# Design review: a nanobody against a Nitrosomonadales cAMP-binding domain

The target is a Nitrosomonadales cAMP-binding domain, of the kind found in CRP and the regulatory subunits of cAMP-dependent protein kinases: MLPSHSPKQNRILAALPLEDYGRLFPYLELTSMPLGQTIYEPDSSITHVYFPTTSTVVPLYGVENGSSVQLSIIGNEGLTGISSLLGGDSTPSGVVVQCAGSGYRVKVNTLKKEFDSGGKLQHLVLRFTQALMTQTAQNAVCNRHHNIEQQLCRFLLMSQDRLSSDEMQMTHEQIAIMLGVRRESVTQAALKLQMIGAIQYSRGHITVVDREELENTVCECYTVVNNEYDRLLWNEPASDPAGNPAKPETSEELWPVT

The starting binder is a 123-residue nanobody: QVQLVETGGGLVQAGGSLRLSCAASGSTFNIAAMGWFRQAPGKEREFVATISSRSGITYYADSVKGRFTISRDNGKNMVYLQMHSLKPEDTAIYYCAAGSRNPSTGRLSIDYWGQGTQVTVSS

Computed backbone of the complex, before any changes:
Amino acid sequence: MLPSHSPKQNRILAALPLEDYGRLFPYLELTSMPLGQTIYEPDSSITHVYFPTTSTVVPLYGVENGSSVQLSIIGNEGLTGISSLLGGDSTPSGVVVQCAGSGYRVKVNTLKKEFDSGGKLQHLVLRFTQALMTQTAQNAVCNRHHNIEQQLCRFLLMSQDRLSSDEMQMTHEQIAIMLGVRRESVTQAALKLQMIGAIQYSRGHITVVDREELENTVCECYTVVNNEYDRLLWNEPASDPAGNPAKPETSEELWPVT
Amino acid sequence: QVQLVETGGGLVQAGGSLRLSCAASGSTFNIAAMGWFRQAPGKEREFVATISSRSGITYYADSVKGRFTISRDNGKNMVYLQMHSLKPEDTAIYYCAAGSRNPSTGRLSIDYWGQGTQVTVSS
């Protein structure tokens, strides 16, 4: 039987040295994260930090008229509840489950002890925080300047990158809330992507069937954000004097010069 | 400029078959997919089937899945809709459509529509 649940399905937890991981492991609690579950209510005390594994979560920023906006997505590459580590006991945003799945949670006091020790966990969390700030800013730019099918491609690619499956449990209404557009606009954009063979939509489920078509359609915002995560978290310099890690194959640039 | 011309519509009895054809002409180099939509009287235009240009991936509306088959000529200038087990609710004007990708930006749009061909299924 394949193990269905492991904290190391979260990339922050997987990047910890064995000793650091071992100190946290007894306190990590597997939790189910169903679609639409509220992880944090706005302005409430944060008691647990969550590390998604097969789920995604989104911070929601509400306005007085009852609508909300989300500008970032957090999945297995990160964690939520970071304000509790950085000095705040609460935050004005709520956090909800966008794509159903599982994750691990840990009490703030336990994680903060490990974070305050200044080791690898602190390094990873702070670099993730910087990357998340870039994602948030870039998505705000994208939502203002790019068309719906470009925004949808960005959303699907980012979601796919954070999930281990090509299938995502989401409705067009939920995507519309996340992009700040009408459901009908998402439906029309999804049909265009289906028409070119990029996705297949069945009620409540979107499957990416040709990722290259999404990559051909998306705006530059996906790459800017993806490169920032790689730069800060995953592309370690290959300057170990004891070893010579293999370099990736070079690829030529085809983008027009500005 | 892409021009789409449908042929093959007509009157058929319930349970019967028809084959629609769509010929694309003009500047077809940016066409990413071709497909079929239909519009019944008093209803909005609805998706029927599509086939992608790059990989030949097909997709069908639930209402026609298993009864309709979309296919293409190797040259990608002809698209066909084979319709079997036709029902009276399949009665509609059938439109060929093409989606294009802007070569500079990657932007996708469904820009091209044929004039439509009438399919009438009598009981």

The site is mostly helical. Target Met195 and Ile196 form a hydrophobic patch, flanked by Lys192 and Gln194, while Asp210, Glu212 and Glu213 make an acidic edge leading to Asn216 and Thr217. Numbering is sequential along each chain and follows no antibody scheme.

Each step mutates the parent sequence, meaning the best design so far. All structures and outcomes come from comparing computed models, and nothing is measured.

## 1. Gly35Lys and Arg54Phe

Gly35 in CDR1 has no stable target contact, while Arg54 in CDR2 forms salt bridges with target Asp210, Glu212 and Glu213. Per the prediction, the pair appears to compromise binding severely.

The variant has no reliable pose. Phenylalanine cannot complement the acidic edge, and lysine may crowd the space around position 35, so either could be responsible.

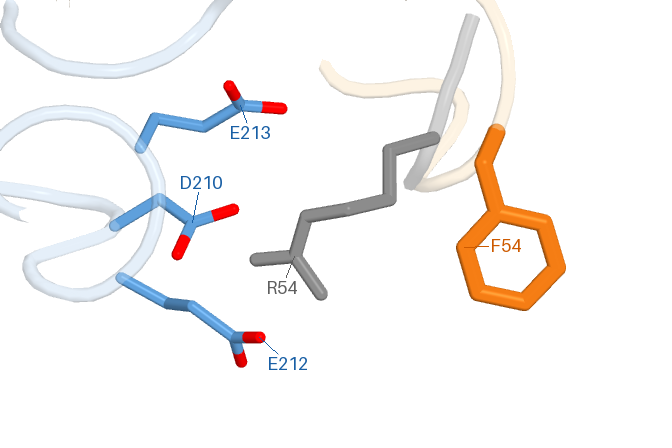
Arg54Phe beside target Asp210, Glu212 and Glu213, with the old side chain gray, the new one orange and target residues blue. The close-ups each come from a single predicted structure, whose polar contacts are dashed; the text goes by what most predictions agree on, which may be fewer bonds.

## 2. Ser52Gly and Arg107Pro

Ser52 in CDR2 rests against target Ile196, and Arg107 in CDR3 grazes target Asn147. The variant's predicted grip is far looser than before.

No dependable placement emerges. Glycine removes a packing side chain and proline restricts the backbone, so either loop may lose its shape.

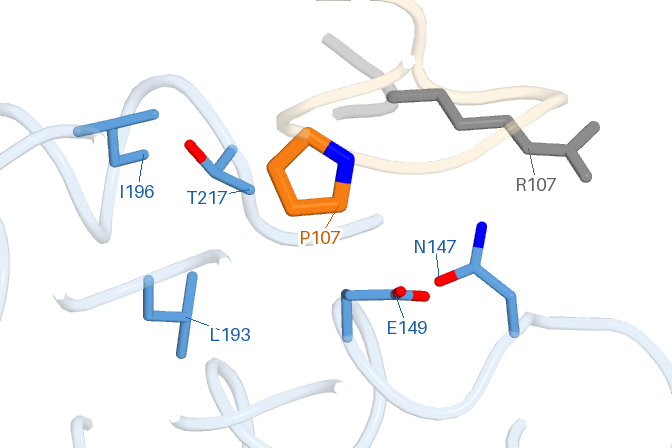
Arg107Pro with target Asn147, Glu149 and Thr217.

## 3. Thr50Val and Leu108Ile

Thr50 in CDR2 lies against target Met195 and hydrogen-bonds to its backbone, while Leu108 in CDR3 contacts target Lys192 and Ile196. These mutations yield a binder expected to grip much less firmly than the parent sequence.

The new contacts are uncertain. Both swaps look conservative, but valine lacks the bonding hydroxyl, and isoleucine branches closer to the backbone, which may spoil the fit.

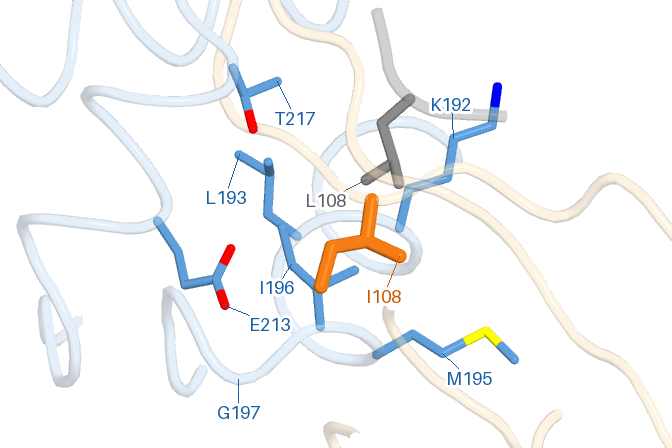
Leu108Ile with target Lys192, Ile196 and Thr217.

## 4. Ser52Thr and Arg101Gly

Binder Ser52 touches target Ile196. Arg101 in CDR3 forms a salt bridge with target Glu213, leans on Asn216 and hydrogen-bonds to Thr217. With both mutations included, the binder is predicted to fall far short of the parent sequence.

The model cannot place it convincingly. Losing the arginine side chain is a plausible cause, though threonine's extra methyl may also fit poorly.

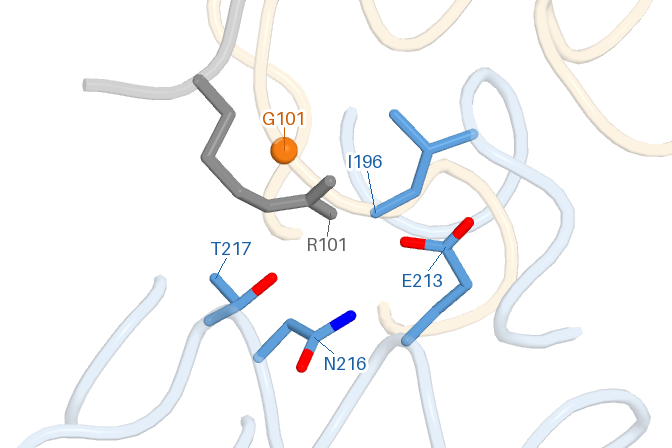
Arg101Gly with target Glu213, Asn216 and Thr217.

## 5. Thr50Val and Ser109Leu

Binder Thr50, which bonds to the backbone of target Met195, now changes alongside Ser109, a CDR3 residue without a consistent contact. The computed outcome against the parent sequence is a loss.

The pose is again unresolved. Both Thr50Val variants fare worse, suggesting that the hydroxyl matters, although neither isolates it.

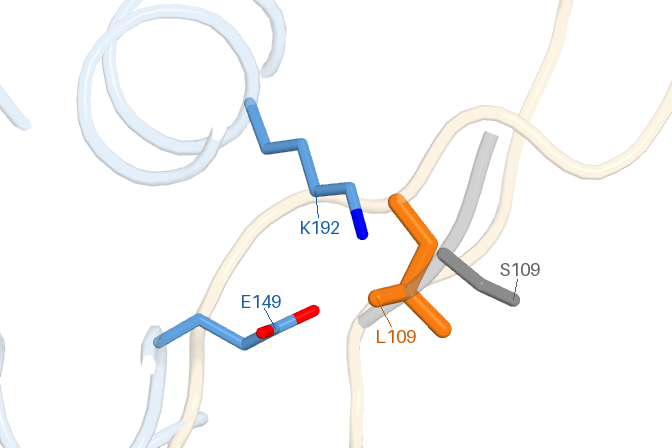
Ser109Leu with target Glu149 and Lys192.

## 6. Ile51Val and Ser52Asp

Two CDR2 neighbors change: Ile51, which has no regular target partner, and Ser52, which sits against target Ile196. The predicted result is a steep decline in binding.

No trustworthy pose is found. Aspartate may be unwelcome between a hydrophobic patch and an acidic edge, while valine could alter the loop's support.

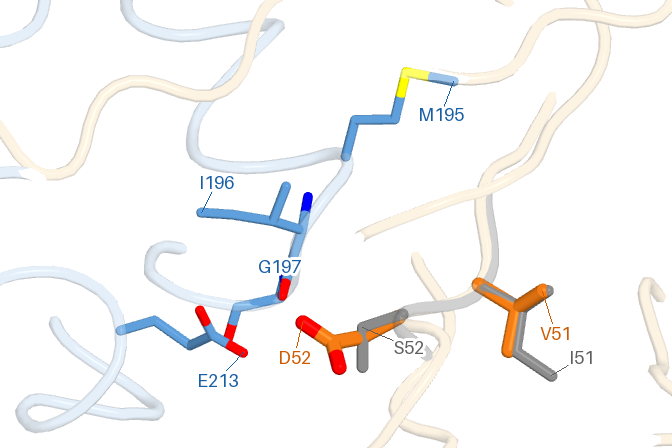
Ser52Asp and Ile51Val with target Met195, Ile196 and Glu213.

## 7. Phe29Ser and Asn102Asp

Neither Phe29 in CDR1 nor Asn102 in CDR3 holds a lasting contact with the target. According to the model, the pair appears to boost binding, and both mutations enter the parent sequence.

The new residues make no stable contact either, so the contacts do not explain the gain. An indirect effect on loop shape is possible.

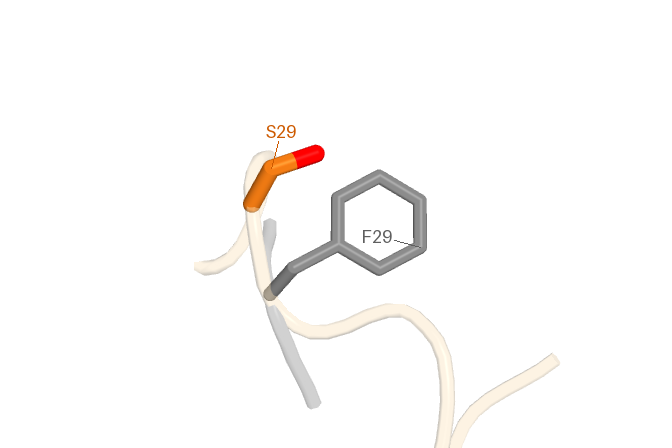
Phe29Ser, with no target residue near enough to draw.

## 8. Ser100Thr and Ser104Asp

Both serines lie in CDR3, and neither engages the target consistently. The variant's modelled grip is about as tight as before, and the parent sequence stays unchanged.

Binder Arg54 gains some packing against target Glu213. The new side chains find no steady partner, which may be why they matter so little.

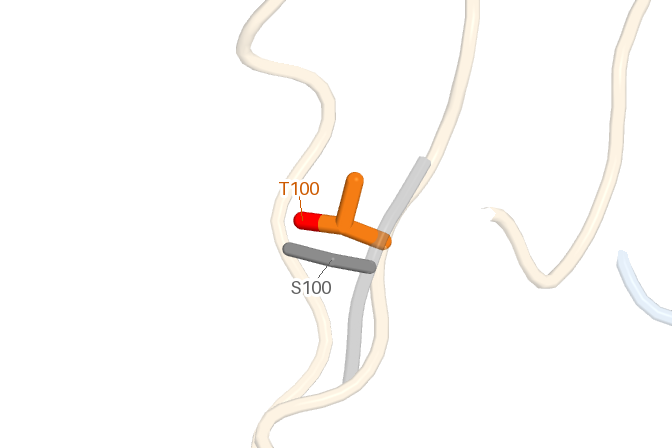
Ser100Thr, with no target residue within drawing distance.

## 9. Ser55Gly and Gly106Leu

Ser55 in CDR2 brushes target Asp210, and Gly106 in CDR3 lightly meets target Gln150 and Thr217. The mutations yield a binder predicted to hold far less firmly than the parent sequence.

Its placement is uncertain. Position 106 may need glycine's small size or backbone freedom, and a new glycine at 55 could loosen CDR2.

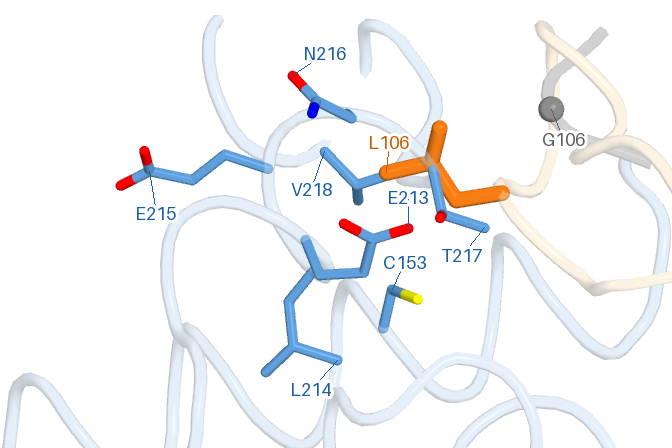
Gly106Leu with target Asn216, Thr217 and Val218.

## 10. Gly99Val and Ser104Asp

Gly99 and Ser104, both in CDR3, lack persistent target contacts. With these mutations included, the binder is expected to outbind the parent sequence by a wide margin, and both are carried forward.

Val99 now packs against target Met195 and Ile196, although binder Ser52 loses a hydrogen bond to the Ile196 backbone. Covering more of the hydrophobic patch is the likely benefit, since Asp104 makes no stable contact and belongs to the neutral pair in step 8. Valine is not tested alone, however.

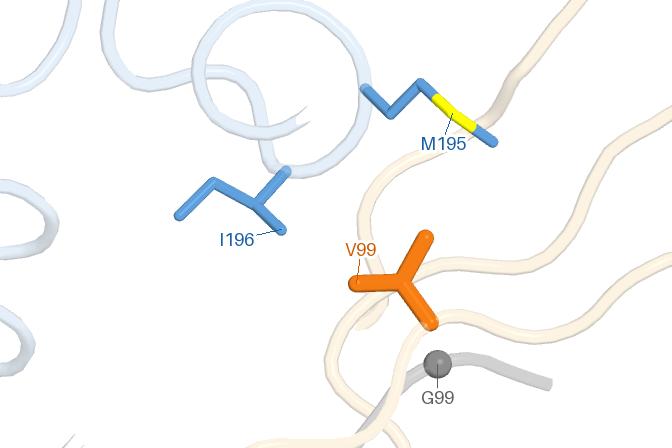
Gly99Val with target Met195 and Ile196.

## 11. Thr50Asp and Leu108Lys

Binder Thr50 touches and hydrogen-bonds to target Met195. Binder Leu108 by now contacts target Lys192, Ile196 and Thr217, with a backbone hydrogen bond to Lys192. Relative to the parent sequence, the predicted outcome is a heavy loss.

No credible pose results. Both mutations bring charge to the hydrophobic patch, where shedding water is probably costly, and lysine may also repel target Lys192.

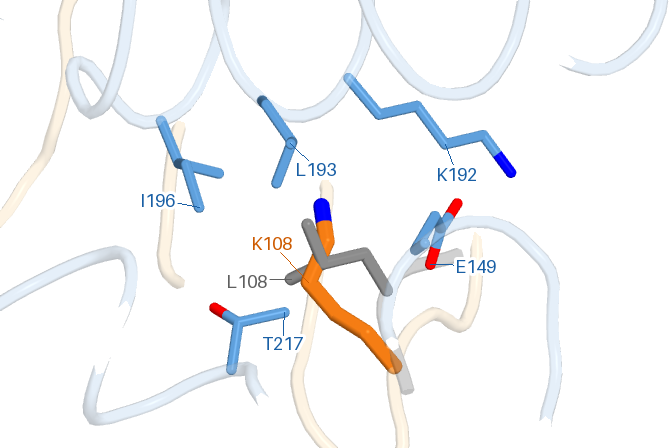
Leu108Lys with target Lys192, Ile196 and Thr217.

## 12. Arg101Tyr and Leu108Lys

The binder changes at Arg101, which engages target Glu213, Asn216 and Thr217, and at Leu108, which spans target Lys192, Ile196 and Thr217. The computed outcome for binding is a sharp decline.

The new interface cannot be read reliably. Tyrosine cannot form the salt bridge, and lysine again seems ill suited to a hydrophobic seat.

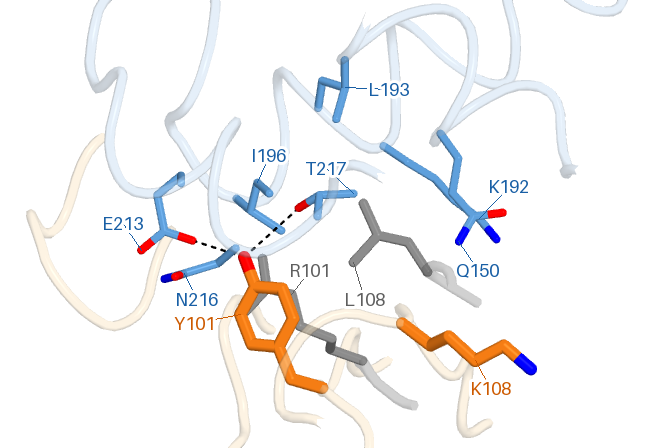
Arg101Tyr and Leu108Lys with target Lys192, Ile196, Glu213 and Thr217.

## 13. Thr50Leu and Gly106Tyr

Binder Thr50 holds target Met195 through packing and a hydrogen bond, while binder Gly106 skims target Asn216 and Thr217. Per the prediction, the pair appears to weaken binding greatly.

The pose shifts. Tyr106 lies against target Gln150, Thr217, Val218 and Cys219, and Leu50 still touches Met195 but loses the hydrogen bond. Binder Ser52 regains its bond to Ile196 and binder Tyr59 reaches Met195. However, binder Ala33 and Phe37 leave Met195, and Phe37 also leaves target Leu191. The added contacts apparently cannot repay this disturbance at the center.

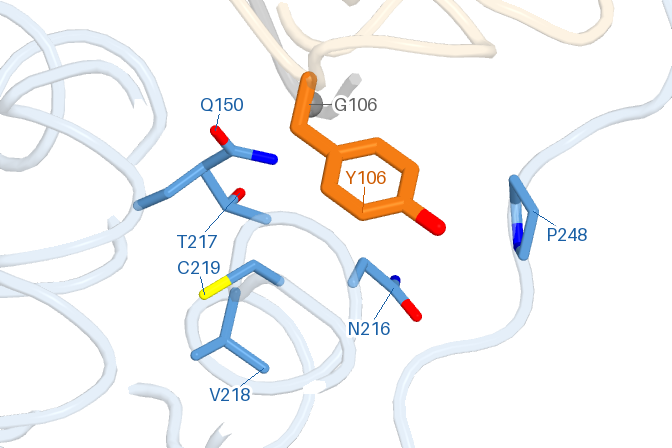
Gly106Tyr with target Gln150, Thr217, Val218 and Cys219.

## 14. Arg101Lys and Leu108Gln

Binder Arg101 meets target Glu213, Asn216 and Thr217, and binder Leu108 rests on target Lys192, Ile196 and Thr217. The variant's predicted grip is much looser than before.

Lys101 keeps the salt bridge and the Thr217 hydrogen bond, trading packing against Asn216 for a bond to its backbone. Gln108 keeps the backbone bond to Lys192 and adds a bond to Thr217, but no longer packs against Lys192. So much survives that the contacts explain the loss only partly; arginine's shape or leucine's hydrophobicity may matter.

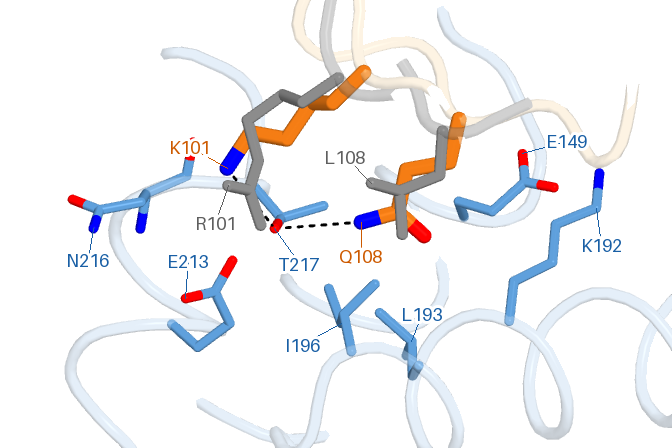
Leu108Gln and Arg101Lys with target Lys192, Ile196, Glu213, Asn216 and Thr217.

## The resulting design

The best design comes from step 10 and carries Phe29Ser, Gly99Val, Asn102Asp and Ser104Asp: QVQLVETGGGLVQAGGSLRLSCAASGSTSNIAAMGWFRQAPGKEREFVATISSRSGITYYADSVKGRFTISRDNGKNMVYLQMHSLKPEDTAIYYCAAVSRDPDTGRLSIDYWGQGTQVTVSS

It is predicted to bind far better than the starting nanobody, with moderate confidence in the modelled interface.

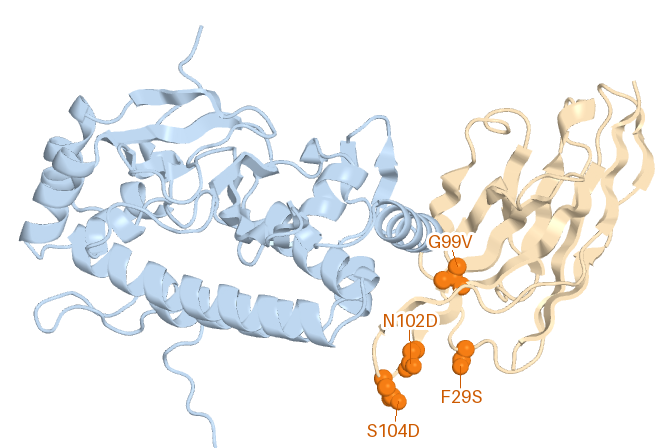
The final complex, with the target pale blue, the binder pale orange and side chains that differ from the start as orange spheres.

## What this target wants

The predictions favor close, uncharged packing around target Met195 and Ile196. Binder Ala32, Ala33, Val99 and Leu108 supply it, together with framework Phe37 and Phe47. Beside them, small hydroxyl side chains appear preferred: threonine at 50, bonding to the Met195 backbone, and serine at 52. Binder Ile57, Tyr59, Thr105 and Ile110 add surrounding contacts but are untested.

At the acidic edge, the models favor binder arginines, with Arg54 bridging target Asp210, Glu212 and Glu213, and Arg101 linking Glu213 and Thr217. Binder Ser29 and Asp102 are worth keeping as a pair, although their benefit is unexplained.

Because every mutation comes with a partner, these preferences remain inferences. The predictions argue against charge at binder positions 50, 52 and 108, bulk at 106, and replacing Arg54 or Arg101. Even conservative swaps at established contacts occur only in losing variants, whereas both predicted gains come from positions that previously had no stable contact.